Side-chain swaps in a minibinder against a Haliotis glutaredoxin-3-like protein

The binder covers a surface of the target where a helical stretch rich in acidic residues lies beside a short strand and a loop bearing a tryptophan. The target is a glutaredoxin-3-like protein from Haliotis, possibly just one domain of it, and the binder is a 69-residue minibinder with three helices.

Target sequence: MAPGGLCGRTGSNSHRTGIIKAMFPRLKQLVKKATVMLFMKGQPDAPRCGFSKTTVAILGETGVKYDTFDILSDNEVRQGLKTFSNWPTYPQLYVNGELIGGLDIIKELKESGELESTLKGDN

Starting binder sequence: QIDIERLLEEIVREIGFDYSSLNEKQRRFVNRIIRVFERPREEGWSDREIRRMAERYKGLIKQRLEALQ

Computed backbone of the complex, before any changes:
């Protein structure tokens, strides 16, 4: 539980809830920006977190095209996607606008041989 | 120790799905989640810690089961 703007903030808590929900239309478009969409810390050529780096490496092995969004570049997206997806951590992987999971799920998909088919929308 | 499959059955019921009636794609997804949780159980995580992790996964499970209908 870590609402943004801790100490020193002047607005009410109900104001923050309204701001997050007002972002849902934008977030819906953003998760559908590409067929495979990865929300990560950093960029594929410069990941800023070990989980994001590992995810990029795994996705790169598949050869499937994907796009990314660096959640460190936009705190409203970073906080909003946690509420939108009800998933509290990054990376977050979306296929055709549907949340597949984070690194733990991606690793399991690789181990089961289902990752490439999942990225192509076959699951 | 903790029965992961029973835990996931409880979660699936709590989000409004009938565990016994899941289709093949939904079942495969739930089984994947069960496998994700086996490592923390083998590493000796407490039942409380595993349930807290499962609660974190509840939103993902709901969204995926809805998408796989």
């Amino acid at each position: 539980m870590a609402p943004g703007g801790l100490c020193g903030r002047t607005g009410s808590n109900s104001h923050r809830t309204g701001i997050i929900k007002a972002m849902f239309p934008r977030l819906k478009q953003l998760v559908k920006k590409a067929t495979v969409m990865l929300f990560m810390k950093g960029q594929p050529d410069a990941p800023r977190c070990g989980f994001s780096k590992t995810t990029v490496a795994i996705l790169g092995e598949t050869g499937v095209k994907y796009d990314t969004f660096d959640i460190l570049s936009d705190n409203e997206v970073r906080q909003g996607l946690k509420t939108f997806s009800n998933w509290p951590t990054y990376p977050q992987l979306y296929v055709n606008g549907e949340l597949i999971g984070g690194l733990d799920i991606i690793k399991e998909l690789k181990e089961s041989g289902e990752l490439e088919s999942t990225l192509k929308g076959d699951n | 120790q903790i029965d992961i499959e029973r835990l996931l059955e409880e979660i699936v019921r709590e989000i409004g799905f009938d565990y016994s009636s899941l289709n093949e794609k939904q079942r495969r997804f739930v089984n994947r989640i069960i496998r994700v949780f086996e490592r923390p159980r083998e590493e000796g995580w407490s039942d409380r810690e595993i349930r807290r992790m499962a609660e974190r996964y509840k939103g993902l499970i709901k969204q995926r089961l809805e998408a796989l209908q």

At the start, the binder's second helix lies along target D104, I105, E108, L109 and E114, while its third helix covers target S85, W87, P88 and L99. Each mutant is made from the running best and compared with it, and every swap is in the binder. All structures here are models, and the effects on binding are estimated from them without any experimental test.

What does R64V do in the third helix, where the arginine only grazes target E98, L99, I100 and N123?

Result: Predicted binding is greatly reduced, and the starting design remains the running best. The mutant cannot be placed reliably on the target. Valine may be too short to reach the target here, though such light contacts do not fully explain so large a loss.

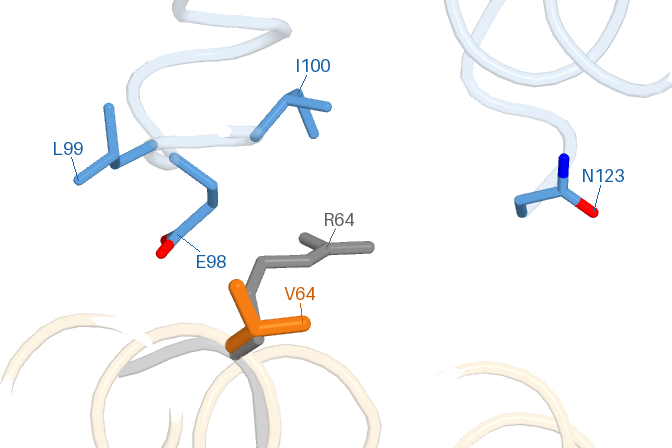
R64V laid onto the earlier design's pose near target E98, L99, I100 and N123, with the old side chain gray, the new one orange and target residues blue. Throughout, dashed lines are the polar contacts of just the one model drawn; the text follows the consensus of the predictions, so the two can differ.

How does R39K fare in the second helix, where the arginine has no lasting contact with the target?

Result: The swap is predicted to be helpful and is carried forward. K39 forms a salt bridge with target E111. Binder R32 also gains one with target E108, while binder R28 loses its bridge to target E114. Since the charge is the same, lysine's shorter reach probably suits this spot better.

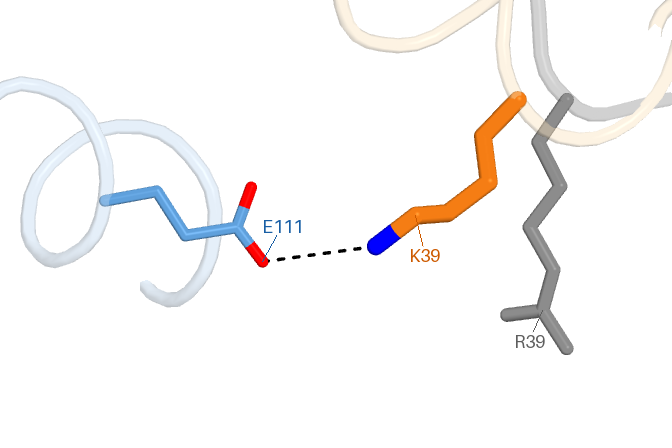
R39K with target E111.

Binder R35, in the second helix, rests against target E108 and forms a salt bridge with it. What follows from R35Y?

Result: Computed binding goes down sharply, and the swap is dropped. No dependable binding arrangement emerges, probably because a bulky, neutral ring cannot replace a positive charge facing acidic residues.

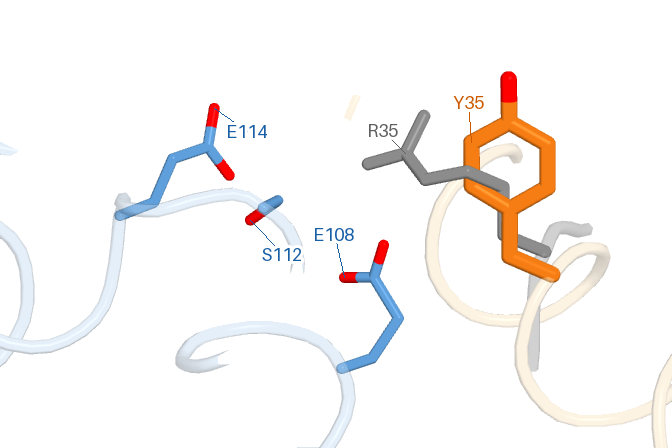
R35Y with target E108, S112 and E114.

What about R56M/G59P in the third helix, where R56 lies against target P88 and G59 lightly brushes target S85 and N86?

Result: The predicted effect is positive, and both swaps join the running best. M56 contacts target W87 as well as P88, and P59 settles against target N86. Nonpolar side chains may fit this loop more snugly, but neither swap can be credited alone.

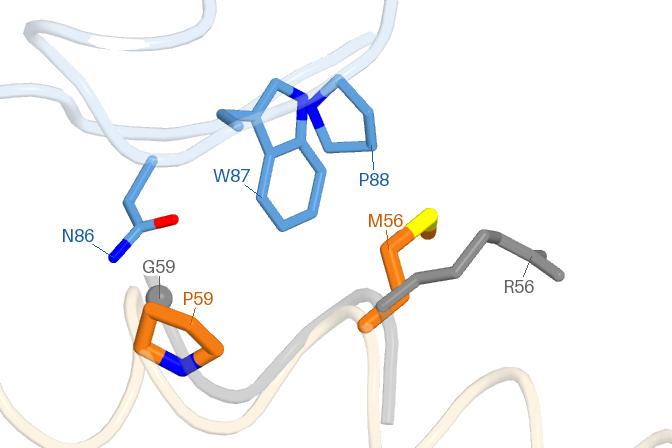
R56M/G59P with target N86, W87 and P88.

Binder R28, early in the second helix, now only skims target E114. What is the effect of R28N?

Result: It is predicted to be harmful, so R28 stays. The asparagine makes no persistent contact. Even a loosely placed arginine may supply useful attraction to the acidic surface.

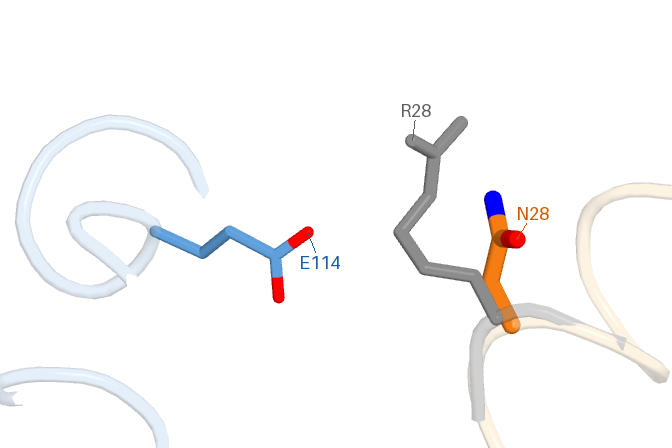
R28N with target E114.

What happens with I33V, at a second-helix position in faint contact with target I105?

Result: Predicted binding is improved, and this mutant becomes the running best. Valine touches I105 just as faintly, so the contacts do not explain the gain. A slightly smaller side chain might let the helices settle more comfortably.

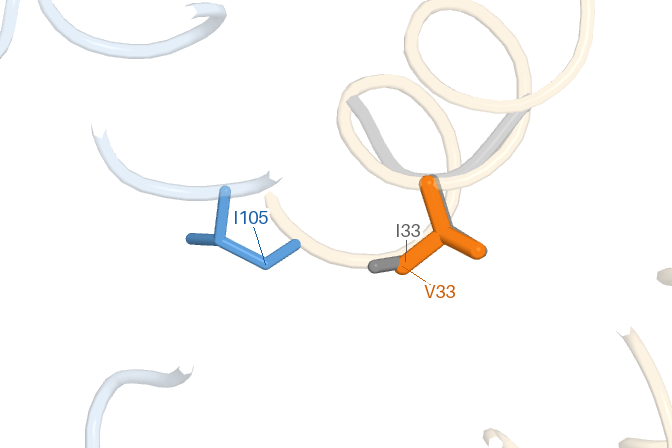
I33V with target I105.

Binder V36 nestles against target D104, I105 and E108 from the second helix. How does V36N compare?

Result: The swap is predicted to be strongly deleterious and is discarded. The model finds no convincing placement for the binder. Asparagine probably pays a price for burying its polar amide where valine provides a hydrophobic fit.

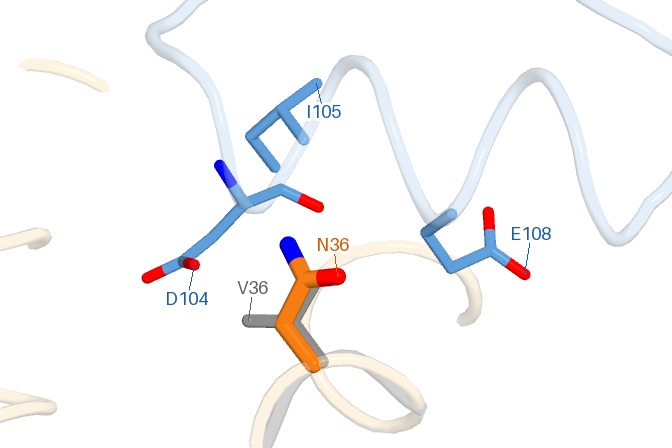
V36N laid onto the earlier design's pose, with target D104, I105 and E108.

What does L68G do at the end of the third helix, where leucine just reaches target N123?

Result: Computed binding goes down, and L68 is retained. Glycine has no stable contact, and binder Q63 loses its hydrogen bond to the backbone of target S85. Glycine's flexibility may loosen this end of the helix.

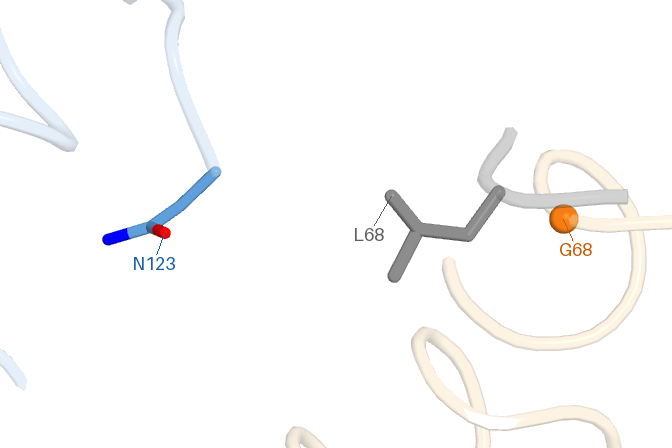
L68G with target N123.

Binder P59, in the third helix, sits against target N86. What comes of P59L?

Result: The predicted effect is strongly negative, so proline stays. Leucine still lies against N86, leaving no obvious explanation in the contacts. It may be too bulky for a position so near the target loop.

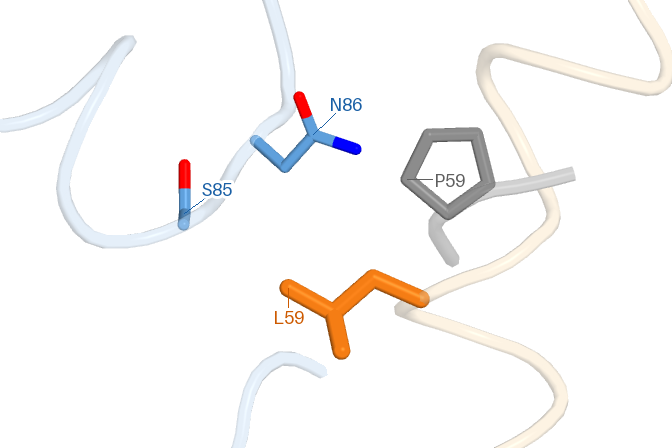
P59L with target S85 and N86.

How does P40K fare, replacing a second-helix proline that makes no regular contact with the target?

Result: Computed binding goes up, and K40 enters the running best. It forms a salt bridge with target D104, while binder K39 takes over from binder R32 in bridging to target E108. The new charge pair is a likely reason, and removing a proline may also steady the helix.

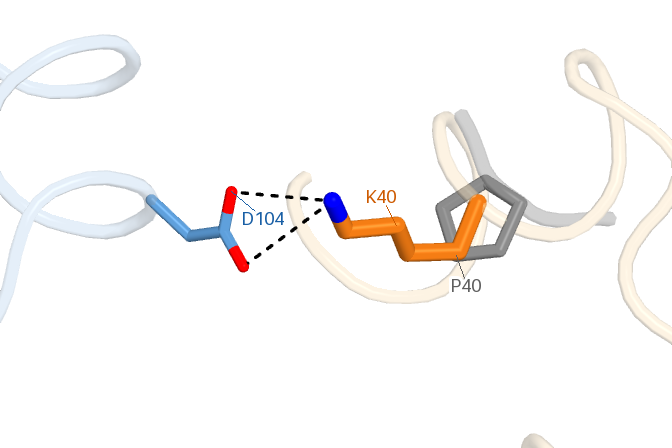
P40K with target D104.

What about I15A/R41Q, in the first and second helices, where neither residue consistently touches the target?

Result: Together they are predicted to be neutral, and the running best stays as it is. Neither new residue engages the target, which probably explains the tolerance.

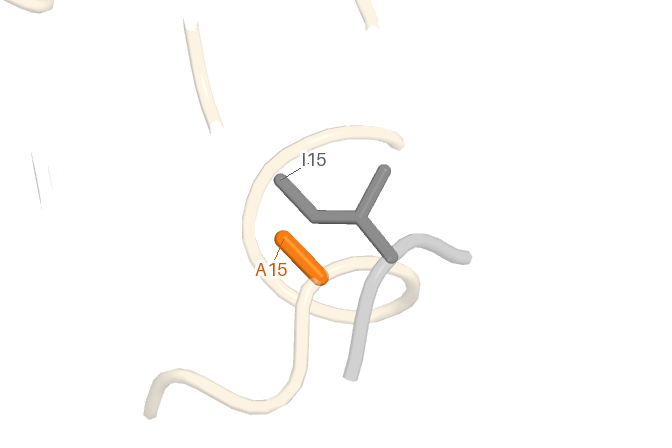
I15A, with no target residue close enough to be drawn.

Binder R35 pairs with target E108, and binder R64 now rests on target I100 and hydrogen-bonds to the backbone of target N123. What does R35E/R64P do across these two helices?

Result: Predicted binding is severely reduced, and neither swap is kept. The complex has no well-defined arrangement. Glutamate probably repels E108, and proline could distort the third helix, but their shares of the loss cannot be separated.

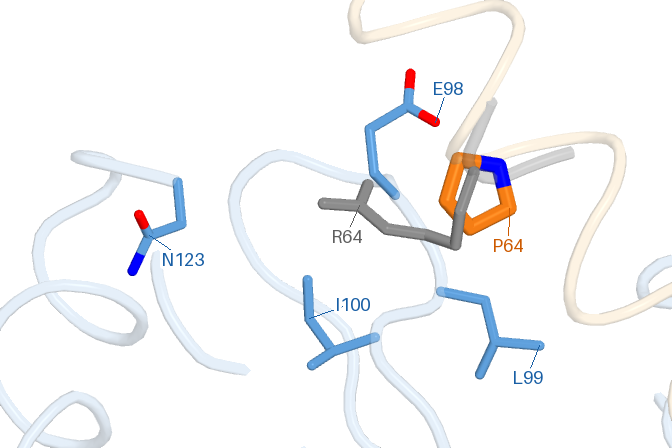
R64P laid onto the earlier design's pose, with target E98, L99, I100 and N123.

Binder V33, in the second helix, makes glancing contact with target I105. What happens with V33G?

Result: This is predicted to be very harmful, and valine remains. Glycine loses even that light contact. The size of the loss suggests a cavity or a less stable helix as well.

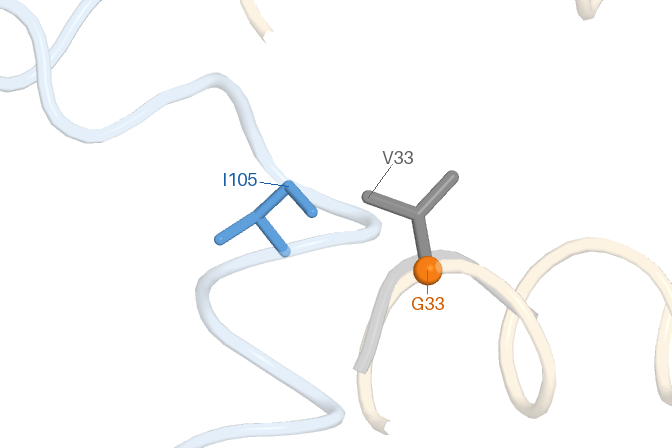
V33G with target I105.

And what does V33F do to the same valine at the edge of target I105?

Result: Computed binding goes down steeply, so V33 is kept again. Phenylalanine presses more fully against I105, but binder Q63 loses its hydrogen bond to the backbone of target S85. The large ring may push the rest of the interface out of position.

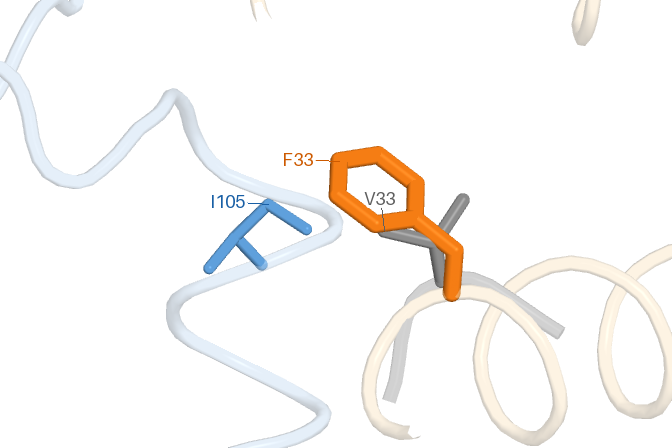
V33F with target I105.

What is the effect of S20E, at a binder loop position with no sustained target contact?

Result: Predicted binding is essentially unchanged, and the swap is not adopted. Glutamate makes no lasting contact either, so its charge is probably too far from the acidic surface to matter.

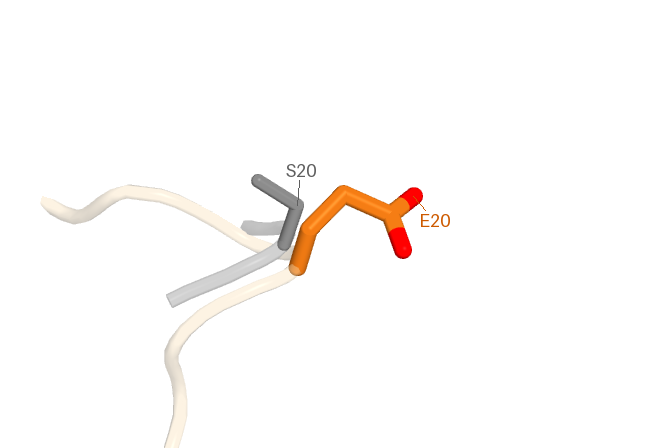
S20E, with no target residue close enough to be drawn.

In the running best, second-helix V36 lies against target D104 and E108. How does V36I compare?

Result: The swap is predicted to be harmless but brings no clear gain, so valine stays. Isoleucine keeps those contacts, and both it and binder L60 now rest against target I105. Binder R32 replaces binder K39 in bridging to target E108. The site seems to have room for a slightly larger hydrophobic side chain.

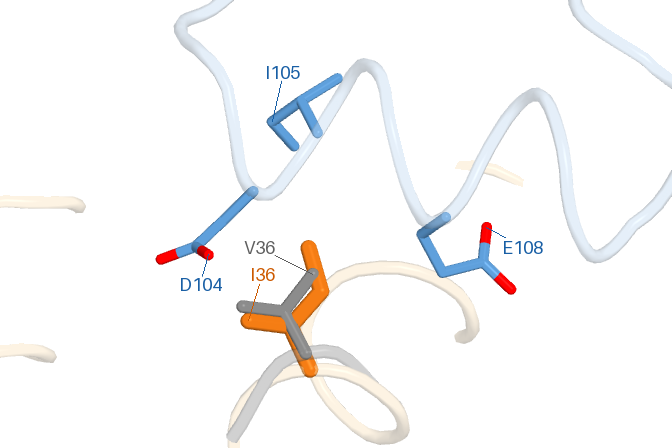
V36I with target D104, I105 and E108.

What does P59T do where the third-helix proline leans on target N86?

Result: It is predicted to be neutral, and P59 is retained. Threonine keeps the contact and adds a hydrogen bond to N86, but binder Q63 loses its bond to the backbone of target S85. The bridge to target E108 passes from binder K39 to R32. These gains and losses may roughly cancel.

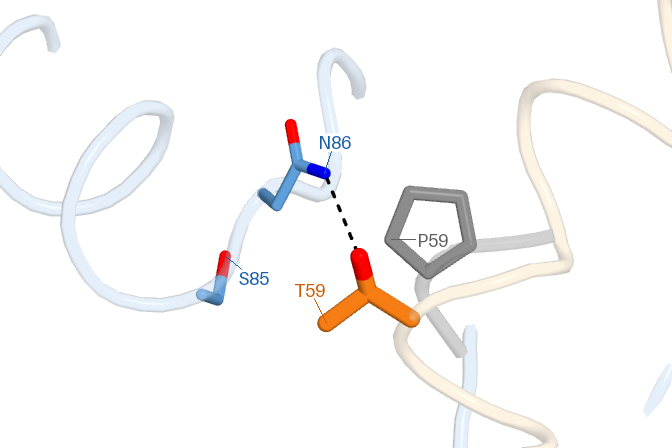
P59T with target S85 and N86.

The best design overall carries I33V/R39K/P40K/R56M/G59P. Its predicted binding is greatly improved over the start, and its interface is modeled with confidence.

Final binder sequence: QIDIERLLEEIVREIGFDYSSLNEKQRRFVNRVIRVFEKKREEGWSDREIRRMAEMYKPLIKQRLEALQ

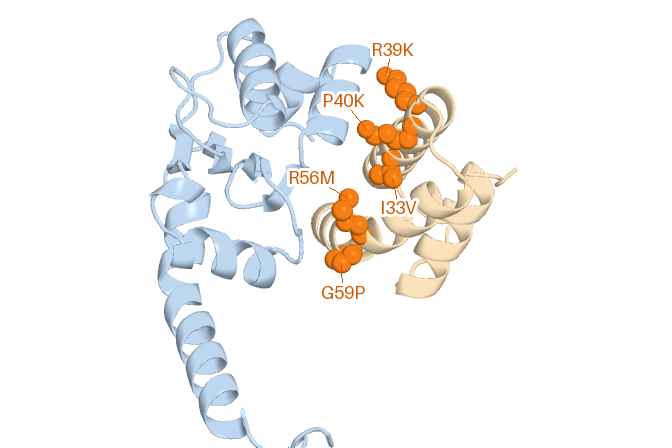
The whole final complex, with the target pale blue, the binder pale orange and side chains that differ from the start as orange spheres.

Against this target, the predictions favor a row of positive side chains on the binder's second helix. Binder R28 and R32 pair with target E114, R35 with target E108, K39 with target E108 and E111, and K40 with target D104. Lysine is preferred to arginine at 39. Among these charges, compact hydrophobic residues do best: valine at binder position 33, and valine or isoleucine at 36.

On the third helix, the favored design covers target W87 with M56, Y57 and L60, which also reach target P88, I105 and L99 respectively, although the binder's Y57 and L60 are never varied. Proline or threonine suits binder position 59, beside target N86. Binder Q63 and R64 hydrogen-bond to the target backbone at S85 and N123, and R64 also rests on target I100.

The predictions argue against giving up the binder's arginines at 28, 35 and 64, and against polar asparagine at 36, glycine at 33 or 68, phenylalanine at 33 and leucine at 59. The swaps tried at 15, 20 and 41, which make no lasting target contact, leave predicted binding about where it is.